# Reading an antibody interface on a thermonuclease family protein

How does an antibody hold on to a surface crowded with charge? The site on this target, a thermonuclease family protein from Alphaproteobacteria, is largely helical and mixes lysine, arginine and acidic side chains with small nonpolar patches. Charged groups are comfortable in water, so a binder that covers them must make up for the water it displaces.

Target sequence: MTCIVDGDTFWLDGQKVRVADINTPEISRPRCALEKAKGDKATARMMQLLNQGPFELARNGRDEDRHGRKLRIVMRGGQSLGDTLIQEGLAEPWIGRRKNWC

Starting antibody Fv: VH: QVQLVQSGSELKKPGASVKVSCKASEYTFTDFIMNWVKQAPGQGFEWMGWIFADSGKPTYAQGFTGRFVFSLDTSVSTAYLQISSLKAEDTATYYCANEGTLELEYWGQGTTVTVSS VL: DVVMTQTPPSLPVNPGEPASISCRSSQSLLFLGEYNLLHWYLQKPGQSPQLLIYKASNRASGVPDRFSGSGSGTDFTLKISWVEAEDVGVYFCSQSMSLPNTFGGGTKLEIK

Structure prediction before any mutation:
């Protein structure tokens, strides 16, 4: 059972998954109206992508972060769903910290 | 208050190109997601896509991925829709619509493009 | 694509009487269990569209309180508690939950 949290975080079968290759704008404490708008779109888009069919979770390094979230790249047919969000302007590559979306 | 002023209506022949402009009269341009919407004569609305004013990255609906190009000139707060290789089915009124914190709150007046032989 | 079905396609109403327009989506528009990404627009004759209701139930600025929106998930309603002559036009629902954004087919509201 898949439940979206935001554009780079979701629950899968009781486990919280952090999409390891991307960062998306914040939706719970946004710094500006644009960050909220983009974050909501990224959240809705990731949910749409996850619901379009089967996907695979791949490890790329560590299994979990310090908060116990599973670190995974979400793949479908050899393509990262995170890359789709990057192409659409809804995400940036993860560089170890949040981007300023304002 | 935001106002969107579009360029004037155009009569074109098949195979020509058109570039519709949409100028925001008050400066909040970088806070906007600019949407383009098509309304064919006597019909409803078809969302064509949007472009983020801050990054210039466009997203196109499936039917608008070929001959349609969204662009921006942020120095004059203007968005553009270019349609190349015009076909009769492109005859429509094209609207720009600003998406900020509310949905499409501000709409341009529309630009009617008529394609006829 | 999310299909948005509006009923009725045409709605003749006497002035001063209520009106009700239905919009149905082919999938849920409830975002994060919090609000619905369903919006209502009015296109008056010869004009560009104007936003009436956003997120199912919130009136846009300047919209009279005789307009109200309700519903959740897949079924939504726009109500006009009494119709005035200035309300004539075509009403559209739209969804912004799933790309591509889509519109309903419209409801033409007419006096008489």
């Amino acid at each position: 059972m898949t439940c979206i949290v935001d554009g780079d975080t979701f629950w899968l079968d009781g486990q919280k998954v952090r999409v390891a290759d991307i960062n998306t704008p914040e939706i719970s404490r946004p710094r500006c109206a644009l960050e909220k708008a983009k974050g909501d779109k990224a959240t809705a888009r990731m949910m749409q992508l996850l619901n379009q069919g089967p996907f695979e979770l791949a490890r790329n390094g560590r299994d979990e972060d310090r908060h116990g979230r599973k670190l995974r790249i979400v793949m479908r047919g050899g393509q990262s769903l995170g890359d789709t969000l990057i192409q659409e302007g809804l995400a940036e590559p993860w560089i170890g910290r949040r981007k300023n979306w304002c | 208050q935001v106002q969107l002023v579009q360029s004037g209506s155009e009569l074109k022949k098949p195979g020509a190109s058109v570039k519709v402009s949409c100028k925001a009269s008050e400066y909040t341009f970088t806070d906007f997601i600019m949407n383009w919407v098509k309304q064919a004569p006597g019909q409803g609305f078809e969302w064509m896509g949007w472009i983020f004013a801050d990054s210039g990255k466009p997203t196109y609906a499936q039917g608008f991925t070929g001959r349609f190009v969204f662009s921006l000139d942020t120095s004059v707060s203007t968005a553009y829709l270019q349609i190349s290789s015009l076909k009769a089915e492109d005859t429509a009124t094209y609207y720009c619509a600003n998406e900020g914190t509310l949905e499409l709150e501000y709409w341009g007046q529309g630009t009617t493009v008529t394609v006829s032989s | 694509d999310v299909v948005m079905t509006q009923t009725p396609p045409s709605l003749p109403v006497n002035p001063g009487e209520p009106a009700s327009i239905s919009c149905r989506s082919s999938q849920s528009l409830l975002f994060l269990g919090e609000y619905n990404l369903l919006h209502w627009y009015l296109q008056k004759p010869g004009q560009s569209p104007q936003l009436l209701i956003y997120k199912a139930s919130n009136r846009a600025s300047g919209v009279p309180d005789r307009f109200s929106g309700s519903g959740s998930g897949t079924d939504f309603t726009l109500k006009i508690s009494w119709v005035e002559a200035e309300d004539v036009g075509v009403y559209f629902c739209s969804q912004s939950m799933s790309l591509p954004n889509t519109f309903g087919g419209g409801t033409k509201l007419e006096i008489k």

All structures and binding effects here are computed rather than measured, and they may be mistaken. Antibody residues carry H: for the heavy chain or L: for the light chain, while target residues have no prefix. Numbering runs sequentially along each chain. Each mutant is made from, and compared with, the current lead, which is at first the starting design.

## 1. H:F52S

H:Phe52 in CDR-H2 rests against the target's Lys38, Gly89 and Leu90. What happens when it becomes serine?

Prediction: Computed binding goes down sharply, and the antibody cannot be placed reliably on the target. Serine is probably too small and polar to cover the surface under the ring.

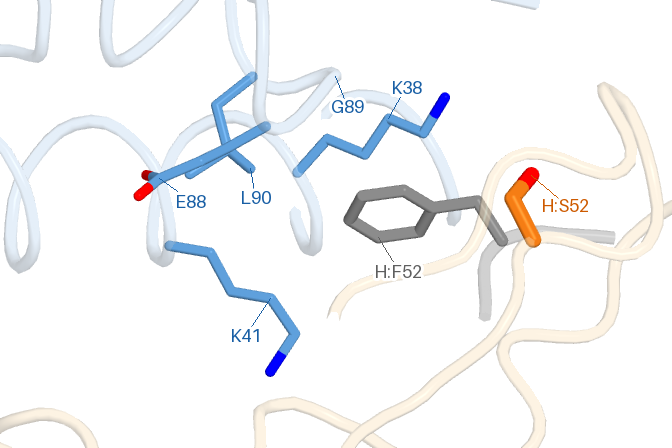
H:F52S laid onto the lead's pose near Lys38, Gly89 and Leu90, with the old side chain gray, the new one orange and target residues blue. Here and below, any dashes link polar atoms that lie close in one sampled model; the text follows the consensus of the predictions, so the two can differ.

## 2. L:F31I/Y35E/S98G/L99H

In CDR-L1, L:Phe31 covers Asp40, Thr43 and Ala44, and L:Tyr35 hydrogen-bonds to Asp40. In CDR-L3, L:Ser98 grazes Gln48, while L:Leu99 lies against Arg45 and hydrogen-bonds through its backbone to Gln48. What if all four change?

Prediction: This mutant scores far below the current lead and has no dependable bound model. A glutamate near Asp40 could be repelled, but no single mutation can be blamed.

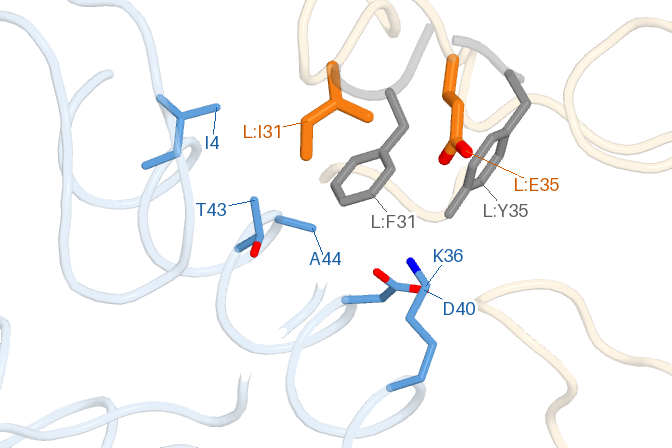
L:F31I/Y35E near Lys36, Asp40, Thr43 and Ala44.

## 3. H:I33D

H:Ile33 in CDR-H1 leans on Lys41. How does aspartate fare beside that positive residue?

Prediction: The mutation is predicted to weaken binding greatly, leaving the bound arrangement uncertain. Lysine is hydrocarbon for most of its length, and an opposite charge apparently cannot replace isoleucine's fit against it.

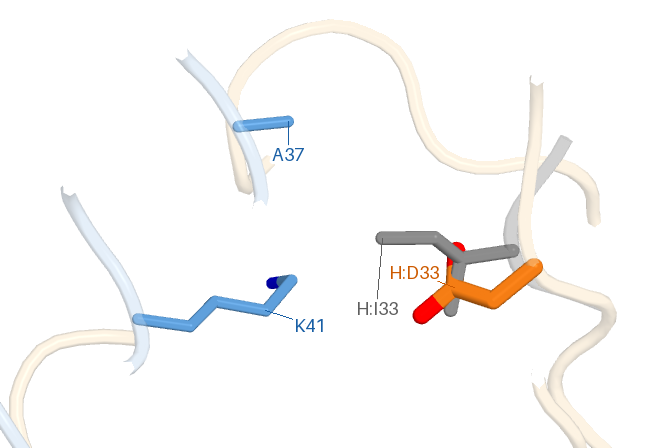
H:I33D laid onto the lead's pose beside Ala37 and Lys41.

## 4. H:F52N/E103Y and L:F31L/S98T

H:Phe52 meets Lys38, Gly89 and Leu90, and L:Phe31 meets Asp40, Thr43 and Ala44. L:Ser98 brushes Gln48, while H:Glu103 in CDR-H3 has no lasting target contact. What follows from replacing them together?

Prediction: Predicted binding is much weaker, and no trustworthy complex emerges. Removing two aromatic rings from the interface is a plausible cause, though the individual effects cannot be separated.

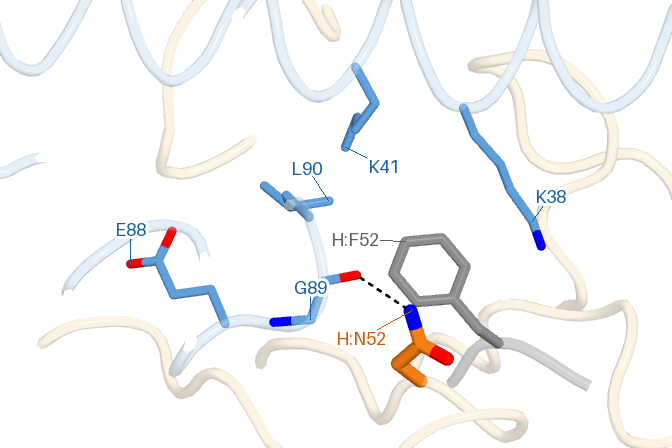
H:F52N near Lys38, Lys41, Gly89 and Leu90.

## 5. H:E105D

H:Glu105 in CDR-H3 makes no consistent contact with the target. What does shortening it to aspartate do?

Prediction: Computed binding goes up, and this mutant becomes the current lead. H:Asp105 also stays off the target, although H:Ile33 gains contact with Leu34. The shorter acid may adjust how the loops sit, but its own contacts do not explain the gain.

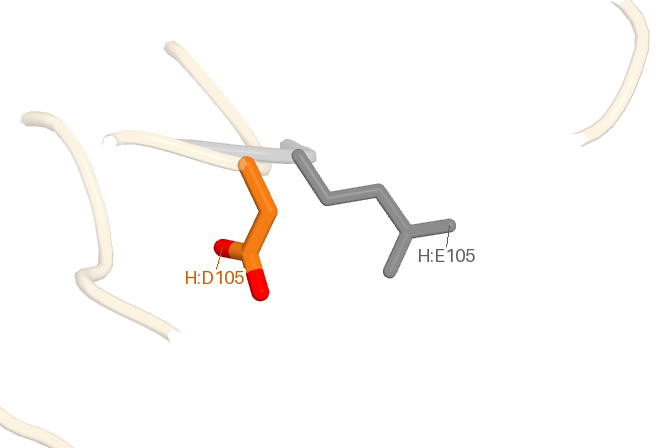
H:E105D, with no target residue near enough to draw.

## 6. L:L99I

L:Leu99 sets its side chain against Arg45 and hydrogen-bonds through its backbone to Gln48. How does its isomer, isoleucine, compare?

Prediction: Predicted binding is essentially unchanged, so the lead keeps leucine. Both interactions persist, probably because the side chains are similarly nonpolar and the hydrogen bond needs only the backbone.

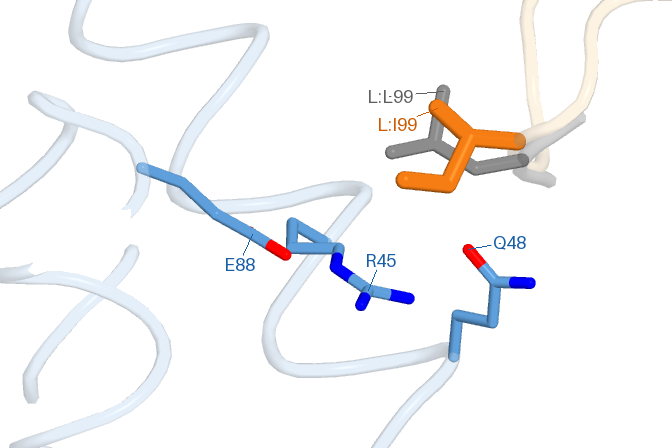
L:L99I beside Arg45, Gln48 and Glu88.

## 7. H:T59K

H:Thr59 in CDR-H2 only just reaches Glu88. What happens with a long, positive lysine here?

Prediction: Computed binding goes down steeply, and threonine stays. H:Lys59 lies against Glu88 and forms a salt bridge with it, but also comes close to the positive Arg45. Repulsion, or the cost of accommodating a larger residue, may outweigh the new ion pair.

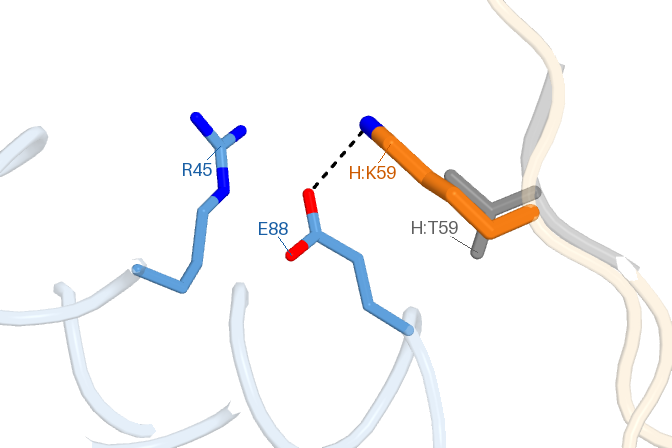
H:T59K with Arg45 and Glu88.

## 8. H:T101S

H:Thr101 in CDR-H3 sits against Asp40. What is the effect of serine, which keeps the hydroxyl and lacks the methyl group?

Prediction: The mutation is predicted to strengthen binding and is carried forward. H:Ser101 hydrogen-bonds to Asp40, while L:Phe31 loses its contact with that residue. In this version of the loop, dropping the methyl may let the hydroxyl turn toward the carboxylate.

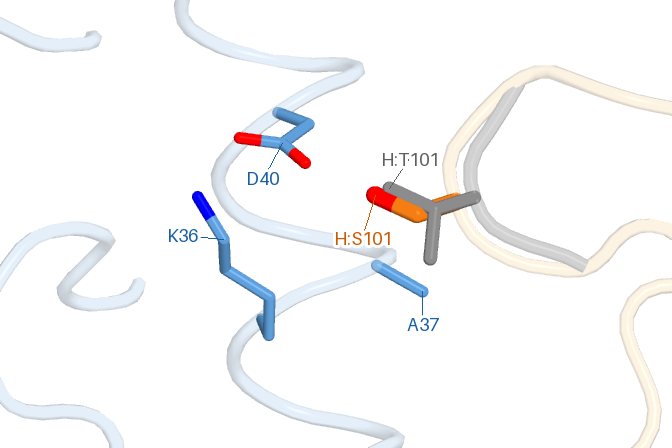
H:T101S near Lys36, Ala37 and Asp40.

## 9. H:E99K/L102N and L:L32F/L99S

In CDR-H3, H:Glu99 rests on Lys41 and forms a salt bridge with it, and H:Leu102 covers Asp40 and Lys41. L:Leu32 in CDR-L1 skims Ile4, Val5, Ile27 and Thr43, and L:Leu99 engages Arg45 and Gln48. How does the combined change fare?

Prediction: Predicted binding is greatly reduced, with no reliable placement on the target. Turning the partner of Lys41 positive is a likely contributor, though exchanging leucines for polar residues could also matter.

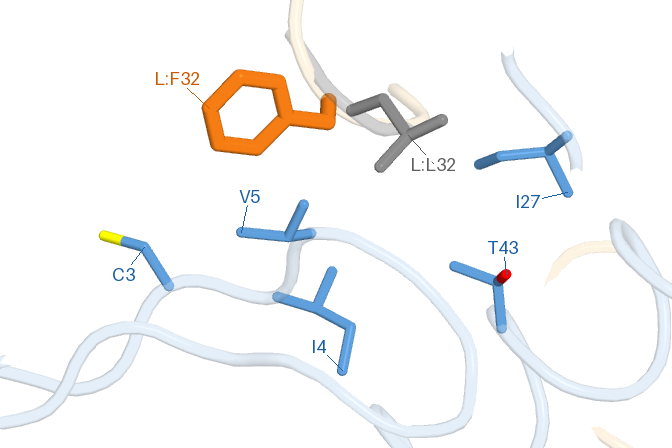
L:L32F laid onto the lead's pose near Ile4, Val5, Ile27 and Thr43.

## 10. L:L99I

L:Leu99 still touches Arg45 and bonds through its backbone to Gln48. What does isoleucine do now that the lead carries H:Ser101?

Prediction: The mutant scores about level with the current lead and is not adopted. Both local interactions survive, which again suggests that either isomer fits. H:Ile33 loses contact with Leu34 at no evident cost.

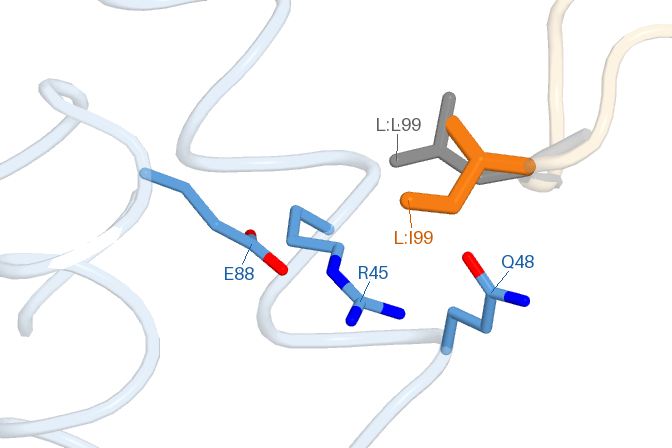
L:L99I with Arg45, Gln48 and Glu88.

## 11. H:F52Y

The ring of H:Phe52 lies against Lys38, Gly89 and Leu90. What if it gains a hydroxyl and becomes tyrosine?

Prediction: Predicted binding is far weaker, and the complex cannot be modelled with confidence. The hydroxyl may crowd the target or be buried without a partner. Together with the serine result, this suggests that both the size and the nonpolar character of phenylalanine matter.

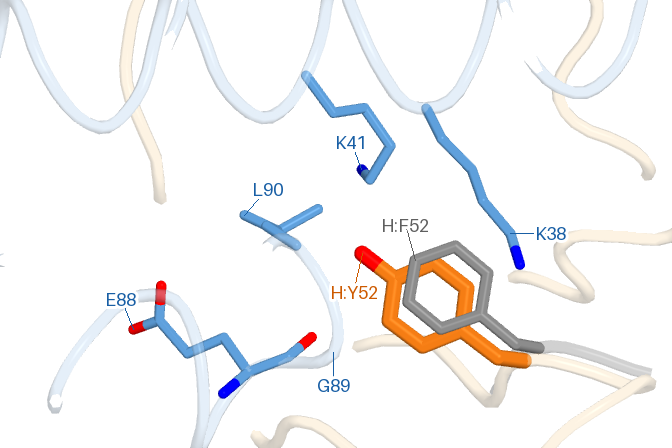
H:F52Y laid onto the lead's pose among Lys38, Lys41, Gly89 and Leu90.

## 12. H:G100V/E103Y and L:S98N/L99I

In CDR-H3, H:Gly100 grazes Ala37 and H:Glu103 has no regular target partner. L:Ser98 now rests on Gln48, and L:Leu99 contacts Arg45 and Gln48. What do these four mutations do together?

Prediction: Predicted binding is improved, making this the current lead. Neither H:Val100 nor H:Tyr103 touches the target consistently, L:Asn98 and L:Ile99 preserve the earlier interactions, and H:Ile33 leaves Leu34. The contacts offer no clear explanation. Since L:L99I alone makes little difference, the gain probably involves the other mutations or their combination.

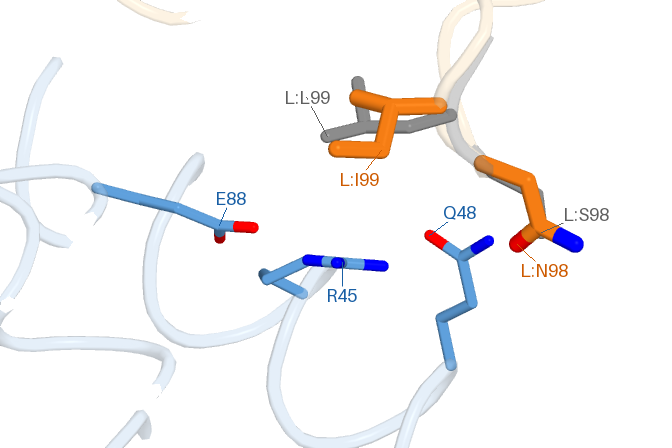
L:S98N/L99I near Arg45, Gln48 and Glu88.

## 13. L:Y35H

L:Tyr35, originally hydrogen-bonded to Asp40, now only brushes Lys36 and Asp40. How does the smaller histidine ring compare?

Prediction: Computed binding stays about the same, and tyrosine is retained. H:Leu102 and its neighbors aside, the change is confined to CDR-L1, where L:His35 makes no lasting target contact. This position seems to contribute little in the current lead.

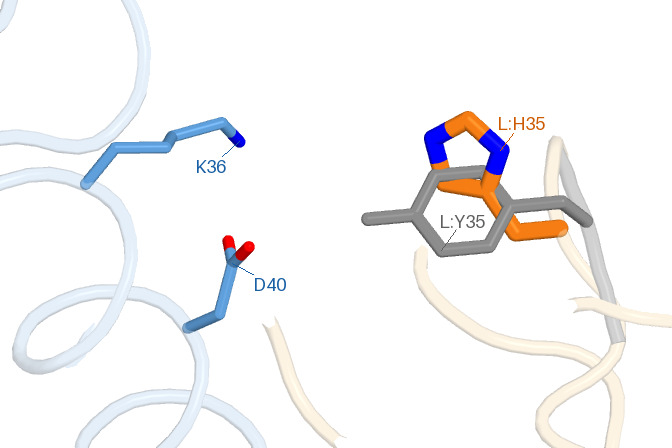
L:Y35H with Lys36 and Asp40.

## 14. H:D31E/T59W/S101R/L102R

H:Asp31 in CDR-H1 lightly touches Leu34, H:Thr59 grazes Glu88, and H:Ser101 now only skims Ala37 and Asp40. H:Leu102 lies against Asp40 and Lys41. What happens when all four grow larger?

Prediction: The mutant scores far below the current lead. H:Glu31 still grazes Leu34, H:Trp59 rests on Glu88, and H:Arg101 finds no steady partner. H:Arg102 touches Asp40 but brings positive charge near Lys41. Elsewhere, contacts form with Leu34 and Asp40, while others with Ala37, Gln87 and Leu90 disappear. Repulsion and added bulk may both contribute.

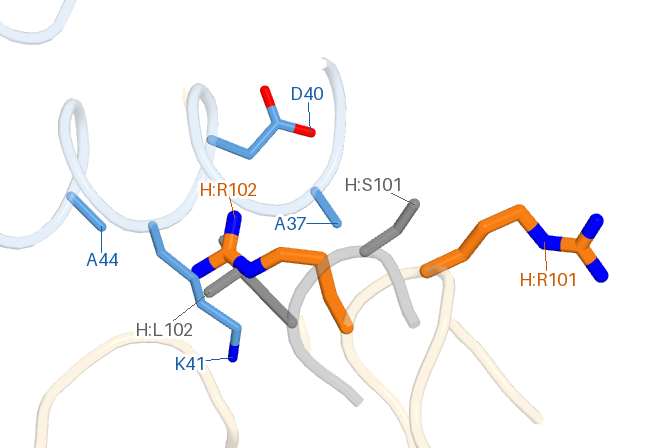
H:S101R/L102R near Ala37, Asp40, Lys41 and Ala44.

## 15. H:S101T

With H:Ser101 making only glancing contact with Ala37 and Asp40, what does a return to threonine do?

Prediction: Predicted binding is about unchanged, and serine remains. H:Thr101 settles against Ala37. Serine's hydrogen bond to Asp40 is already absent from this lead, which may explain why its earlier advantage does not reappear.

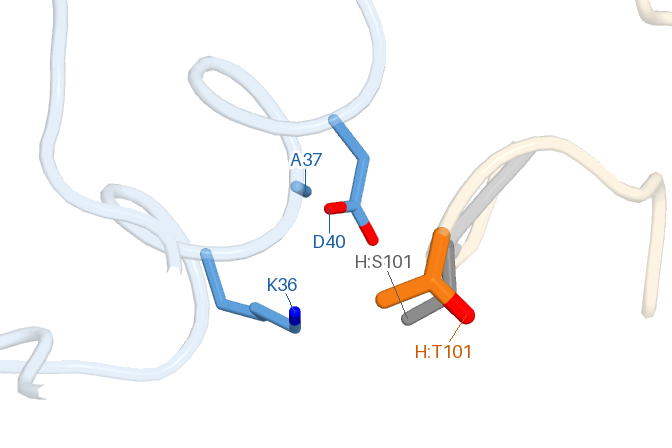
H:S101T beside Lys36, Ala37 and Asp40.

## 16. H:D31G

H:Asp31 just reaches Leu34. What follows when glycine removes its side chain?

Prediction: Computed binding holds roughly steady, and the lead keeps aspartate. H:Gly31 has the same faint contact, so the acidic side chain probably adds little here.

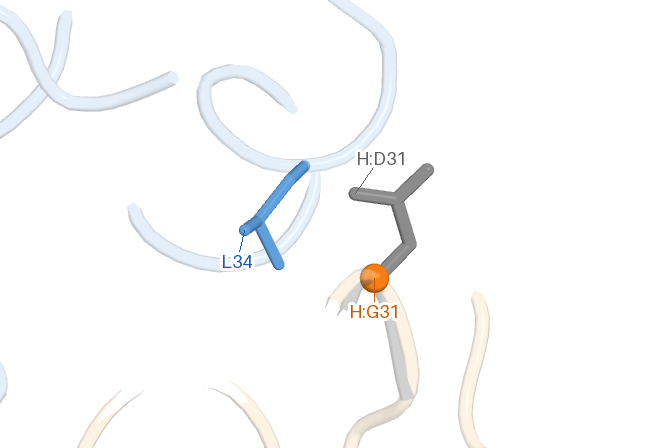
H:D31G next to Leu34.

## 17. L:N98L

L:Asn98 lies against Gln48. How does leucine, similar in size but nonpolar, fare?

Prediction: The mutation is predicted to weaken binding, so asparagine stays. L:Leu98 still meets Gln48, but H:Ile33 loses Ala37, H:Trp50 loses Leu90 and H:Lys57 loses Gln87. A polar residue may better suit the glutamine amide, and the heavy-chain losses suggest a shift in how the antibody sits.

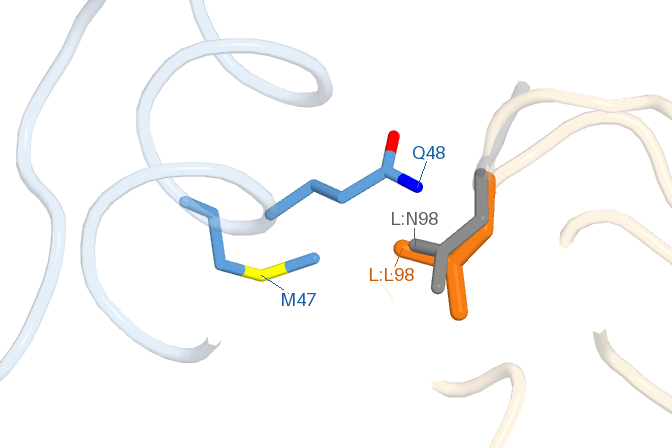
L:N98L with Met47 and Gln48.

## 18. H:I33L

H:Ile33 now fits against both Ala37 and Lys41. What happens when leucine moves the branch one carbon outward?

Prediction: Predicted binding is much weaker, and isoleucine is kept. H:Leu33 retains Lys41 but loses Ala37. H:Asp54 gains contact with Leu34, while H:Trp50, H:Phe52 and H:Lys57 lose Leu90, Gly89 and Gln87, respectively. With aspartate also disfavored, this position appears to depend on isoleucine's particular shape.

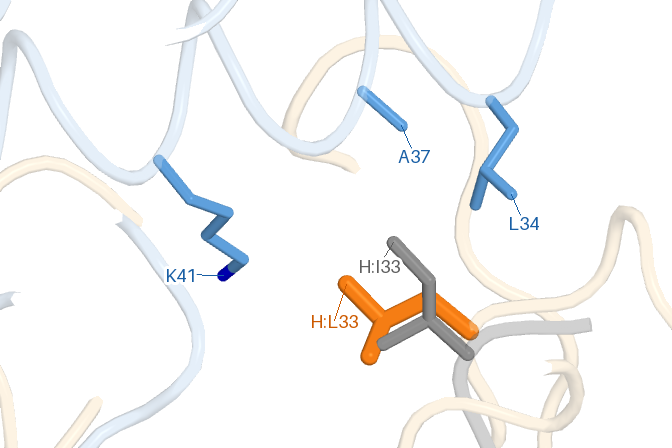
H:I33L near Leu34, Ala37 and Lys41.

## Which design comes out best?

Mutant 12 is the overall best, with far stronger predicted binding than the starting design. It carries H:G100V/T101S/E103Y/E105D and L:S98N/L99I.

Final sequence: VH: QVQLVQSGSELKKPGASVKVSCKASEYTFTDFIMNWVKQAPGQGFEWMGWIFADSGKPTYAQGFTGRFVFSLDTSVSTAYLQISSLKAEDTATYYCANEVSLYLDYWGQGTTVTVSS VL: DVVMTQTPPSLPVNPGEPASISCRSSQSLLFLGEYNLLHWYLQKPGQSPQLLIYKASNRASGVPDRFSGSGSGTDFTLKISWVEAEDVGVYFCSQSMNIPNTFGGGTKLEIK

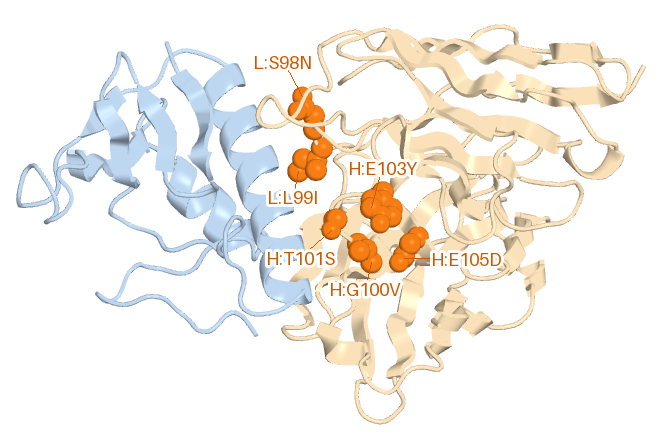
The whole final complex, with the target pale blue, the antibody pale orange and the side chains that differ from the start as orange spheres.

## What does this target want from a binder?

The predictions favor surrounding Lys41 with nonpolar side chains while pairing its charge. H:Ile33, H:Trp50, H:Phe52 and H:Leu102 supply the packing, and H:Glu99 supplies the salt bridge. The clearest preferences are isoleucine at H:33 and phenylalanine at H:52, where even close relatives sharply reduce computed binding. Nearby, acidic H:Asp54 pairs with Lys38 and H:Lys57 rests on Gln87 and Gly89, though neither is tested by mutation.

On the light chain, the modelled interface places nonpolar L:Phe31 on Thr43 and Ala44, and L:Leu32 on Ile4. Asparagine is favored over leucine at L:98, beside Gln48. Either leucine or isoleucine serves at L:99, where the side chain meets Arg45 and the backbone bonds to Gln48.

The predictions also favor modest changes in CDR-H3, even at a position that does not touch the target. They argue against polar replacements at H:33 and H:52, and against positive charge near Arg45 or, on evidence from combined mutations only, near Lys41. On a surface this mixed, a new salt bridge has to be judged along with every charge around it.